# Shaping a minibinder against the molybdopterin synthase catalytic subunit

The starting design is a 63-residue minibinder modelled against the catalytic subunit of bacterial molybdopterin synthase.

Target: MAENLKYITFERIDINSTLDVFTDGFPKCGSVVIFEGRVRADKIDDAVVEKIIYESYIEMAEKEFEKIEKEAIERFGVEKVIIKHRIGEVKVGEVALLVAVLSAHRKEGFSAIQYVIDEVKRRVPIWKREILSDGKTRWVEEHGH

Starting binder: MKKELSFRIRDKNGDDPEDIVLRVRFSDADPSEVAREVEENFLPGIGKESVDWEAEELGEEEV

Predicted structure:
């Protein structure tokens, strides 16, 4: 089912091993900027968030991630961008979204990663619902119209 | 020698349900300069303008 996906994964994201592969072979770049979006144990009334279920229109999400990656590289002149988004159940403290930018200098790295984060939230069809400690579910609106 | 600074990024008002970690790897720079760049160049550009973002430095490592 999840074969050949570049951006979406159903597995736990291992940040360090992903970054080791990502940065290999680029010794001349002076900057890597890394963004980790993790699930937080928010308190909602008398309950707390224990996990988030991410759902996606996977084929469309993969296409949008690819466009965003290419736009970021072209617009900001960075060397490499990686985007990984976990789908399915993500527990408190686990990574839902990893974005990293490899660049010669920090300035374009910051600009590129900001762009990617904003465009992912705006364009990529991924939805989430929170599973609370009392067993209730709450849908979280991530994409405004 | 390469270094990495890590930051926890939070909405001061607690409106963002996500826990954000930013890591910056760099060489040939003063860590305090990089921390200032996060405050000045990264935080203002994140997402919604109405959100007061803050960065808490978590640590520095050799990479």
């Amino acid at each position: 089912m999840a074969e050949n996906l570049k951006y979406i994964t159903f597995e736990r994201i291992d940040i360090n091993s992903t970054l080791d592969v990502f940065t290999d072979g680029f010794p001349k770049c002076g900057s890597v900027v890394i963004f980790e979006g993790r699930v937080r144990a928010d308190k909602i009334d008398d309950a707390v968030v224990e996990k988030i279920i991410y759902e996606s229109y996977i084929e469309m999400a993969e296409k949008e991630f690819e466009k965003i990656e290419k736009e970021a590289i072209e617009r900001f002149g960075v060397e490499k961008v990686i985007i990984k988004h976990r789908i399915g159940e993500v527990k408190v403290g686990e990574v839902a979204l990893l974005v990293a930018v490899l660049s010669a200098h920090r300035k374009e790295g910051f600009s590129a990663i900001q762009y990617v984060i904003d465009e992912v939230k705006r364009r990529v069809p991924i939805w989430k619902r929170e599973i609370l400690s009392d067993g209730k579910t709450r849908w979280v609106e991530e994409h405004g119209h | 020698m390469k270094k990495e600074l890590s930051f926890r990024i939070r909405d001061k008002n607690g409106d963002d349900p996500e826990d954000i970690v930013l890591r910056v790897r760099f060489s040939d720079a003063d860590p305090s300069e990089v921390a200032r760049e996060v405050e000045e160049n990264f935080l203002p550009g994140i997402g919604k303008e109405s959100v007061d973002w803050e960065a808490e430095e978590l640590g520095e490592e050799e990479v």

The binder's second strand pairs with a target strand, with D19, V21, R23 and R25 forming backbone hydrogen bonds to target R38, E36, I34 and V32. Its helix rests on target R106, F110, I113 and Q114. All structures and outcomes here are computed, with nothing measured in a laboratory.

Each variant is compared with the template, the best design so far. Residues belong to the binder unless marked as the target's.

## 1. E18L + F26N

E18 forms a salt bridge with target K128, while F26 grazes target G30 and R106. The modelled interface deteriorates sharply. L18 lies against target G37, R38 and V39, and N26 hydrogen-bonds to target R106. These contacts apparently cannot replace the lost charge pair, the aromatic ring, or both.

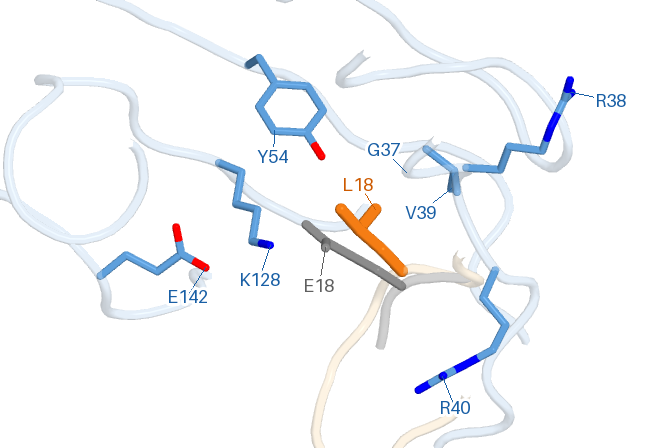
E18L is shown near target R38 and K128, with the old side chain gray, the new one orange and target residues blue. Only one of the repeated predictions is pictured each time, with dashes for its possible hydrogen bonds; a bond that most other predictions lack is treated as absent in the text.

## 2. R10D + V21I

R10 has no steady target contact; V21 pairs with and leans against target E36. This variant is predicted to bind better and becomes the template. Neither position changes partners, but D16 gains a salt bridge to target K121, and P17 meets target I52 and K128, while hydrogen bonds to target N16 and Q114 disappear. The benefit may arise indirectly, through the loop.

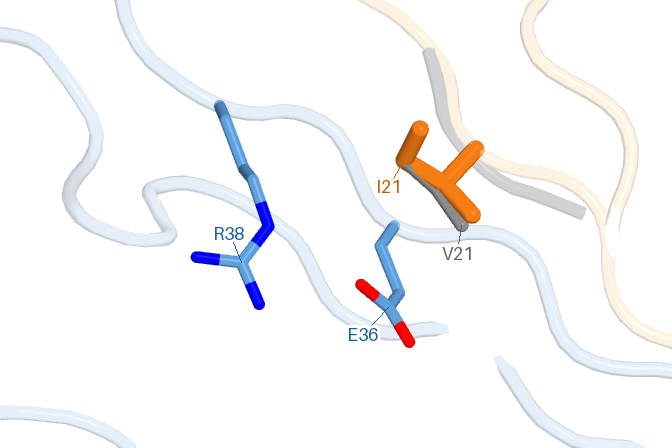
V21I is shown beside target E36 and R38.

## 3. I21V + E49K

I21 contacts target E36, whereas E49 has no lasting partner on the target. Predicted binding is essentially unchanged, and the template stays. Valine makes the same contacts as isoleucine, which hints, without proving it, that R10D drove the preceding gain.

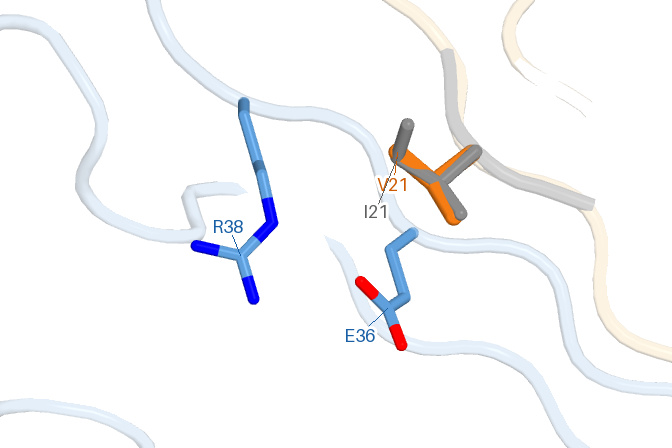
I21V is shown beside target E36 and R38.

## 4. R23E + V38S

R23 lies on target I34 and forms a salt bridge with target E36; V38 touches target F110. The pair is computed to be strongly unfavorable. The binder can no longer be placed reliably, so its contacts are unknown. Plausibly, glutamate repels target E36 and serine weakens a hydrophobic patch.

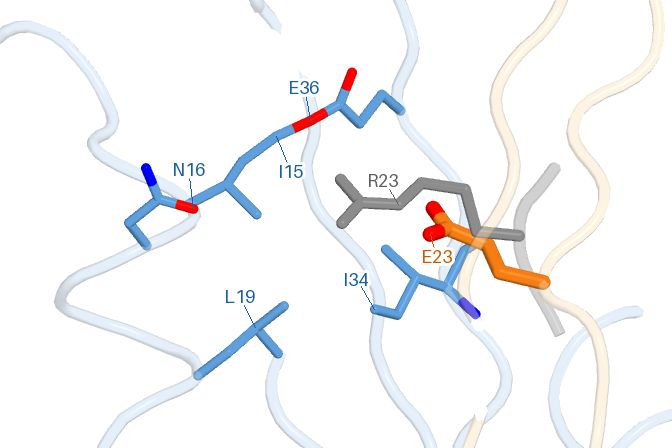
R23E is shown with target I34 and E36.

## 5. S27A + E37L

S27 brushes target G30, and E37 forms a salt bridge with target R106. The variant greatly underperforms in silico. No dependable binding geometry emerges. Leucine cannot offer arginine a polar partner, a likely cause, although S27A may contribute.

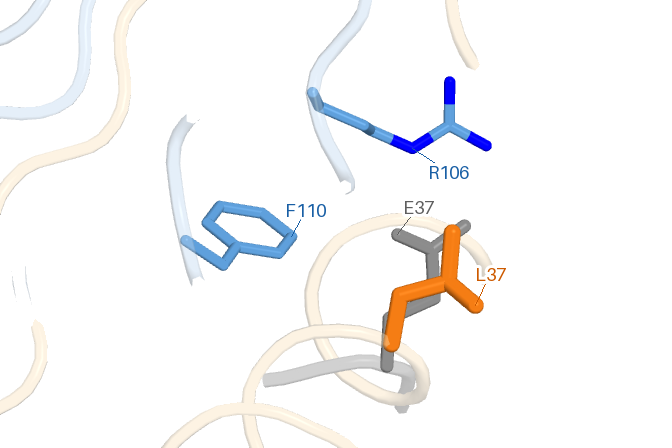
E37L is shown with target R106 and F110.

## 6. E18D + F26H

In this template, E18 lies against target G37 and R38, hydrogen-bonds to target R40 and Y54, and pairs with the charge of target K128. F26 skims target G30 and R106. Predicted binding is much worse. D18 and H26 make only glancing contacts, suggesting that aspartate, one methylene shorter, cannot sustain glutamate's network.

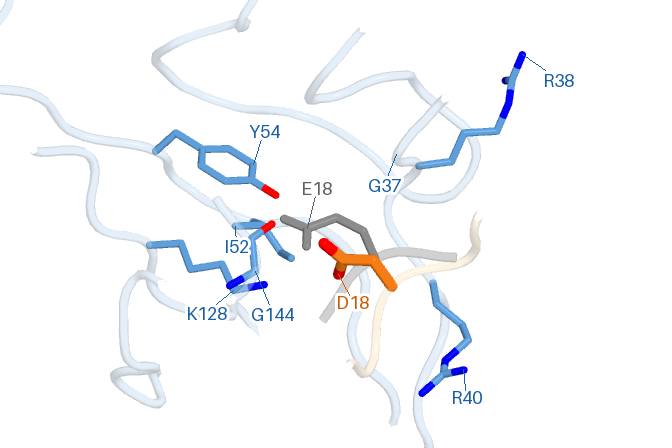
E18D is shown among target R38, R40, Y54 and K128.

## 7. R23H + E37Q

R23 and E37 form salt bridges with target E36 and R106, respectively. The modelled interface holds about level, and the template is retained. H23 and Q37 hydrogen-bond to those same partners, so neutral polar contacts appear sufficient here.

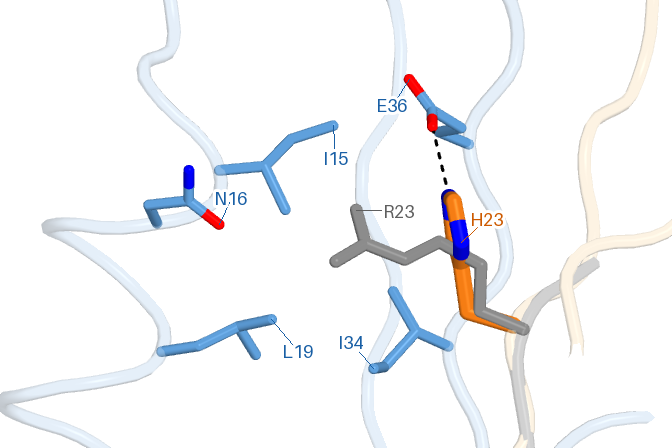
R23H is shown with target I34 and E36.

## 8. D16Q + D19W

D16 engages target R40 and K121, while D19 pairs with the backbone of target R38 and touches target R40. The combination is computed to be unfavorable. W19 adds packing against target R38, but Q16 loses the salt bridge and scarcely reaches target R40. Removing two acids probably suits this basic patch poorly.

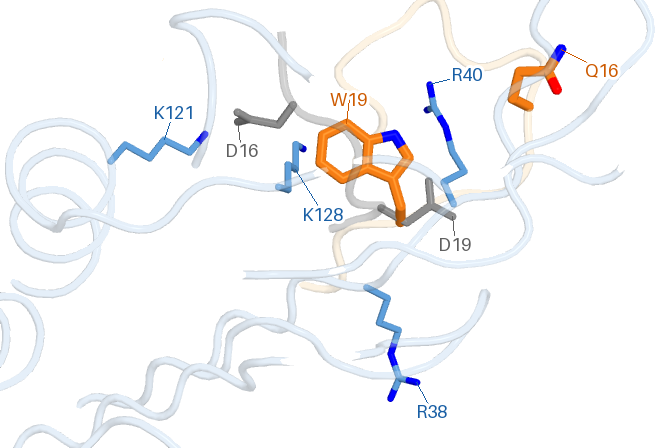
D16Q + D19W is shown with target R38, R40, K121 and K128.

## 9. E18D + D19L

E18 holds its network around target Y54 and K128, and D19 contacts target R38 and R40. The modelled interface deteriorates. L19 rests against both arginines, but D18 keeps only its salt bridge, and D16 loses target K121. A shorter acid and a missing charge may together loosen the loop.

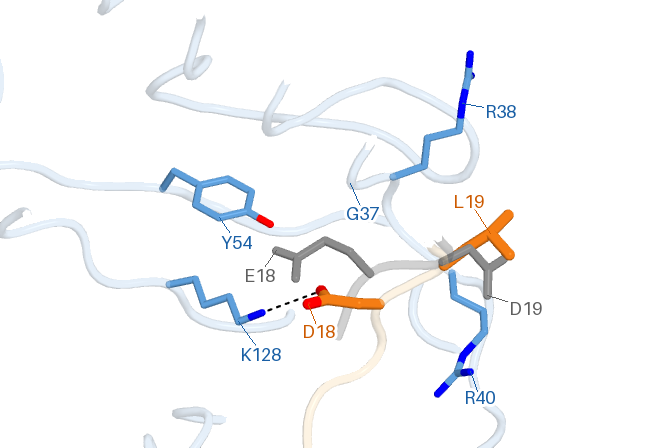
E18D + D19L is shown with target R38, R40, Y54 and K128.

## 10. I20P + R25W

I20 sits against target F35, and R25 against target V32 and I34. This variant underperforms in silico. Both positions keep those partners, and W25 adds target L19 and S31. Proline lacks an amide hydrogen and fits strands poorly, a possible cost that the contacts do not reveal.

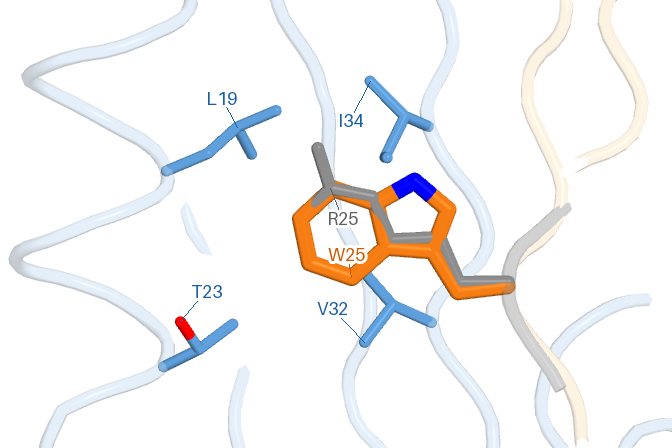
R25W is shown with target L19, T23, V32 and I34.

## 11. I20L + E37L

I20 touches target F35, while E37 pairs with target R106. The variant is predicted to bind far worse. L20 still meets target F35, but L37 has no stable contact. Since glutamine was tolerated at position 37, losing a polar partner for target R106 is a likelier explanation than losing charge alone.

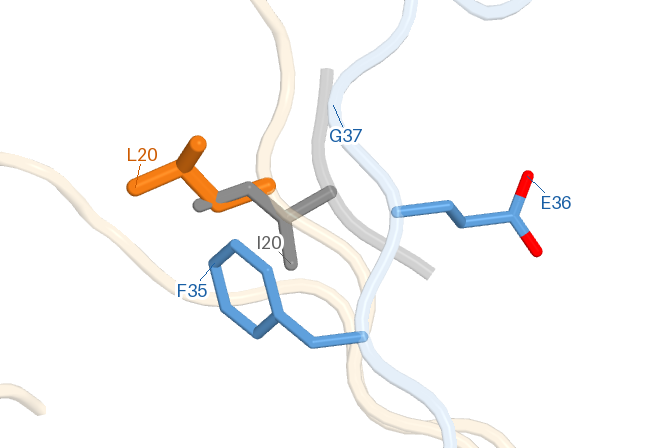
I20L is shown beside target F35, E36 and G37.

## 12. L22F + V24E

L22 lightly contacts target V33 and I34, and V24 rests on target F110. The modelled interface deteriorates severely. F22 reaches target V33, R106 and F110, and E24 forms a salt bridge with target R106, but the binder shifts, leaving D19 paired with target E36. Added bulk and charge probably push the strand out of register.

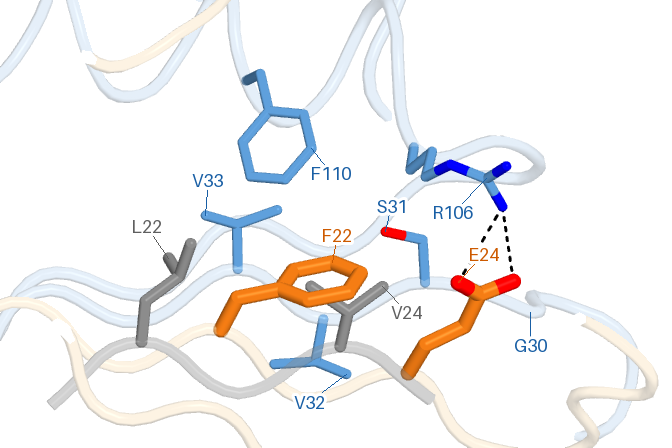
L22F + V24E is shown near target V33, R106 and F110, with the old binder superimposed on the new pose.

## 13. E18D + R25W

E18 links target Y54 and K128; R25 covers target V32 and I34. Together the substitutions are computed to be unfavorable. W25 extends to target L19 and T23, but D18 loses both links and sits near the like-charged target D42. The extra packing apparently fails to offset that disruption.

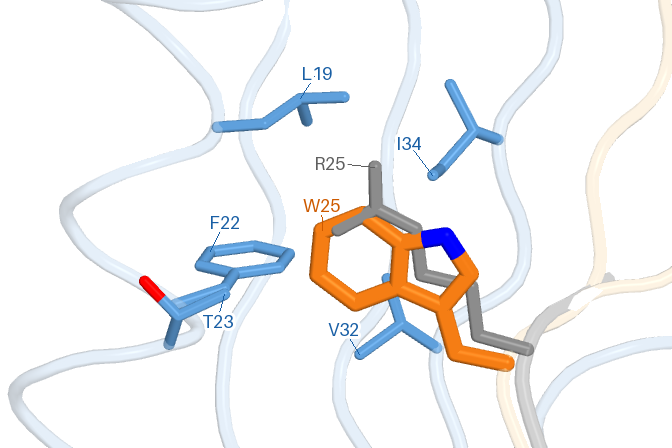
R25W is shown among target L19, F22, T23, V32 and I34.

## 14. D19K + F26M

D19 contacts target R38 and R40, while F26 just reaches target G30 and R106. The variant underperforms by a wide margin in silico. K19 retains backbone pairing but brings positive charge beside two arginines, and M26 only grazes target G30. Repulsion may contribute, as may losing a structural role of F26.

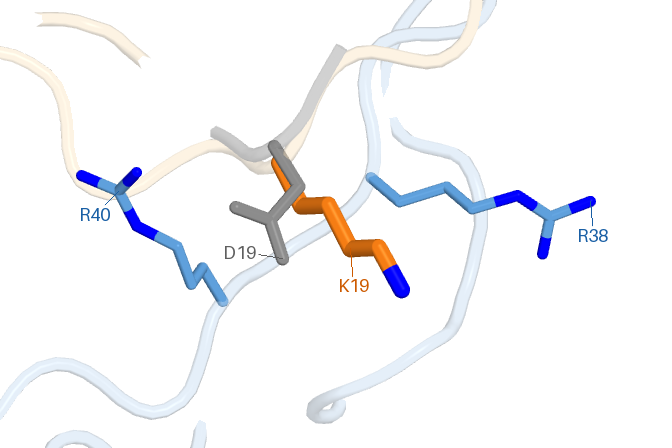
D19K is shown with target R38 and R40.

## 15. I9V + I46F

I9 makes no persistent target contact, and I46, in the helix, touches target Q114. The modelled interface improves, and both substitutions are carried forward. V9 remains uninvolved at the interface, whereas F46 spans target F35, Q114 and I117, and D11 gains a salt bridge to target K121. The larger ring plausibly fills a hydrophobic patch, although its effect is not isolated.

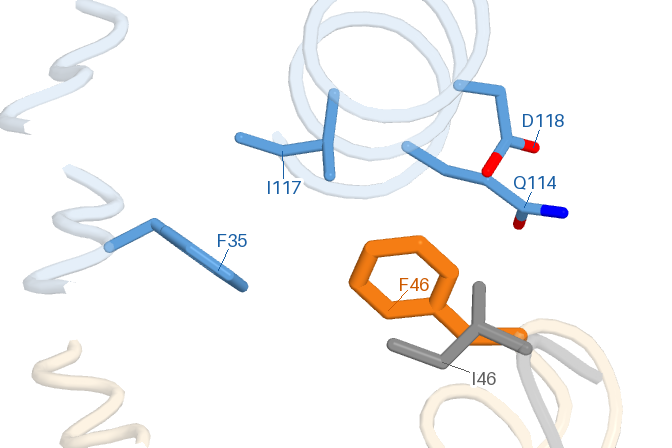
I46F is shown with target F35, Q114, I117 and D118.

## 16. I20H + D28K

I20 contacts target F35, while the loop residue D28 has no consistent target partner. Predicted binding worsens, so the template stands. H20 still touches target F35 and K28 gains nothing, leaving the result unexplained by contacts. Histidine may be too polar for this site.

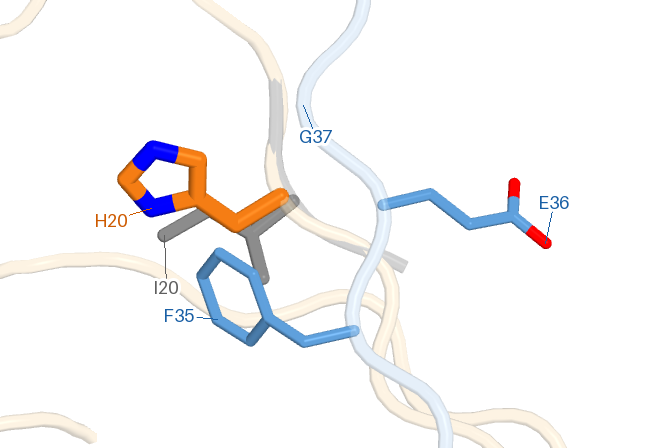
I20H is shown beside target F35, E36 and G37.

## What the target favors

The best design carries I9V + R10D + V21I + I46F. It far outperforms the starting design in silico, with a confidently predicted interface.

Final binder: MKKELSFRVDDKNGDDPEDIILRVRFSDADPSEVAREVEENFLPGFGKESVDWEAEELGEEEV

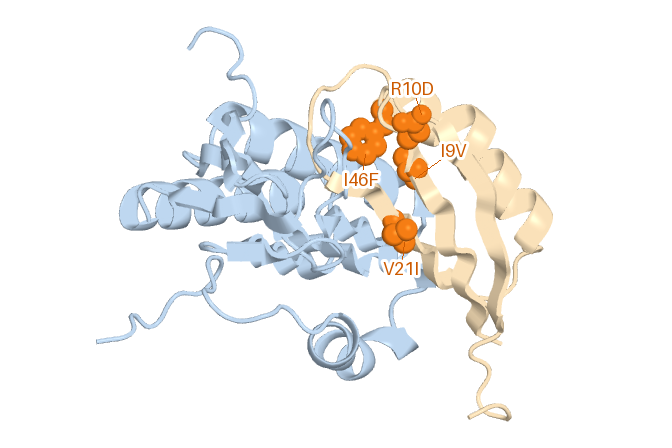
The final complex shows the target in pale blue, the binder in pale orange and the substituted side chains as orange spheres.

The predictions favor a strand paired in register through positions 19, 21, 23 and 25. Near the target's basic R38, R40, K121 and K128, they favor acids at 11, 16, 18 and 19, with the full reach of glutamate at 18. Hydrophobic I20, V24, V38, F42 and F46 cover the surface around target F35, F110 and I117. Positions 23 and 37 appear to need polar partners for target E36 and R106, charged or neutral, while 21 accepts valine or isoleucine.

Because substitutions came in pairs, individual preferences remain inferences. The predictions argue against removing the acids, placing leucine at 37, replacing I20, or adding bulk and charge at 22 and 24. They also favor keeping F26: despite its faint target contact, every variant replacing it is predicted to bind far worse.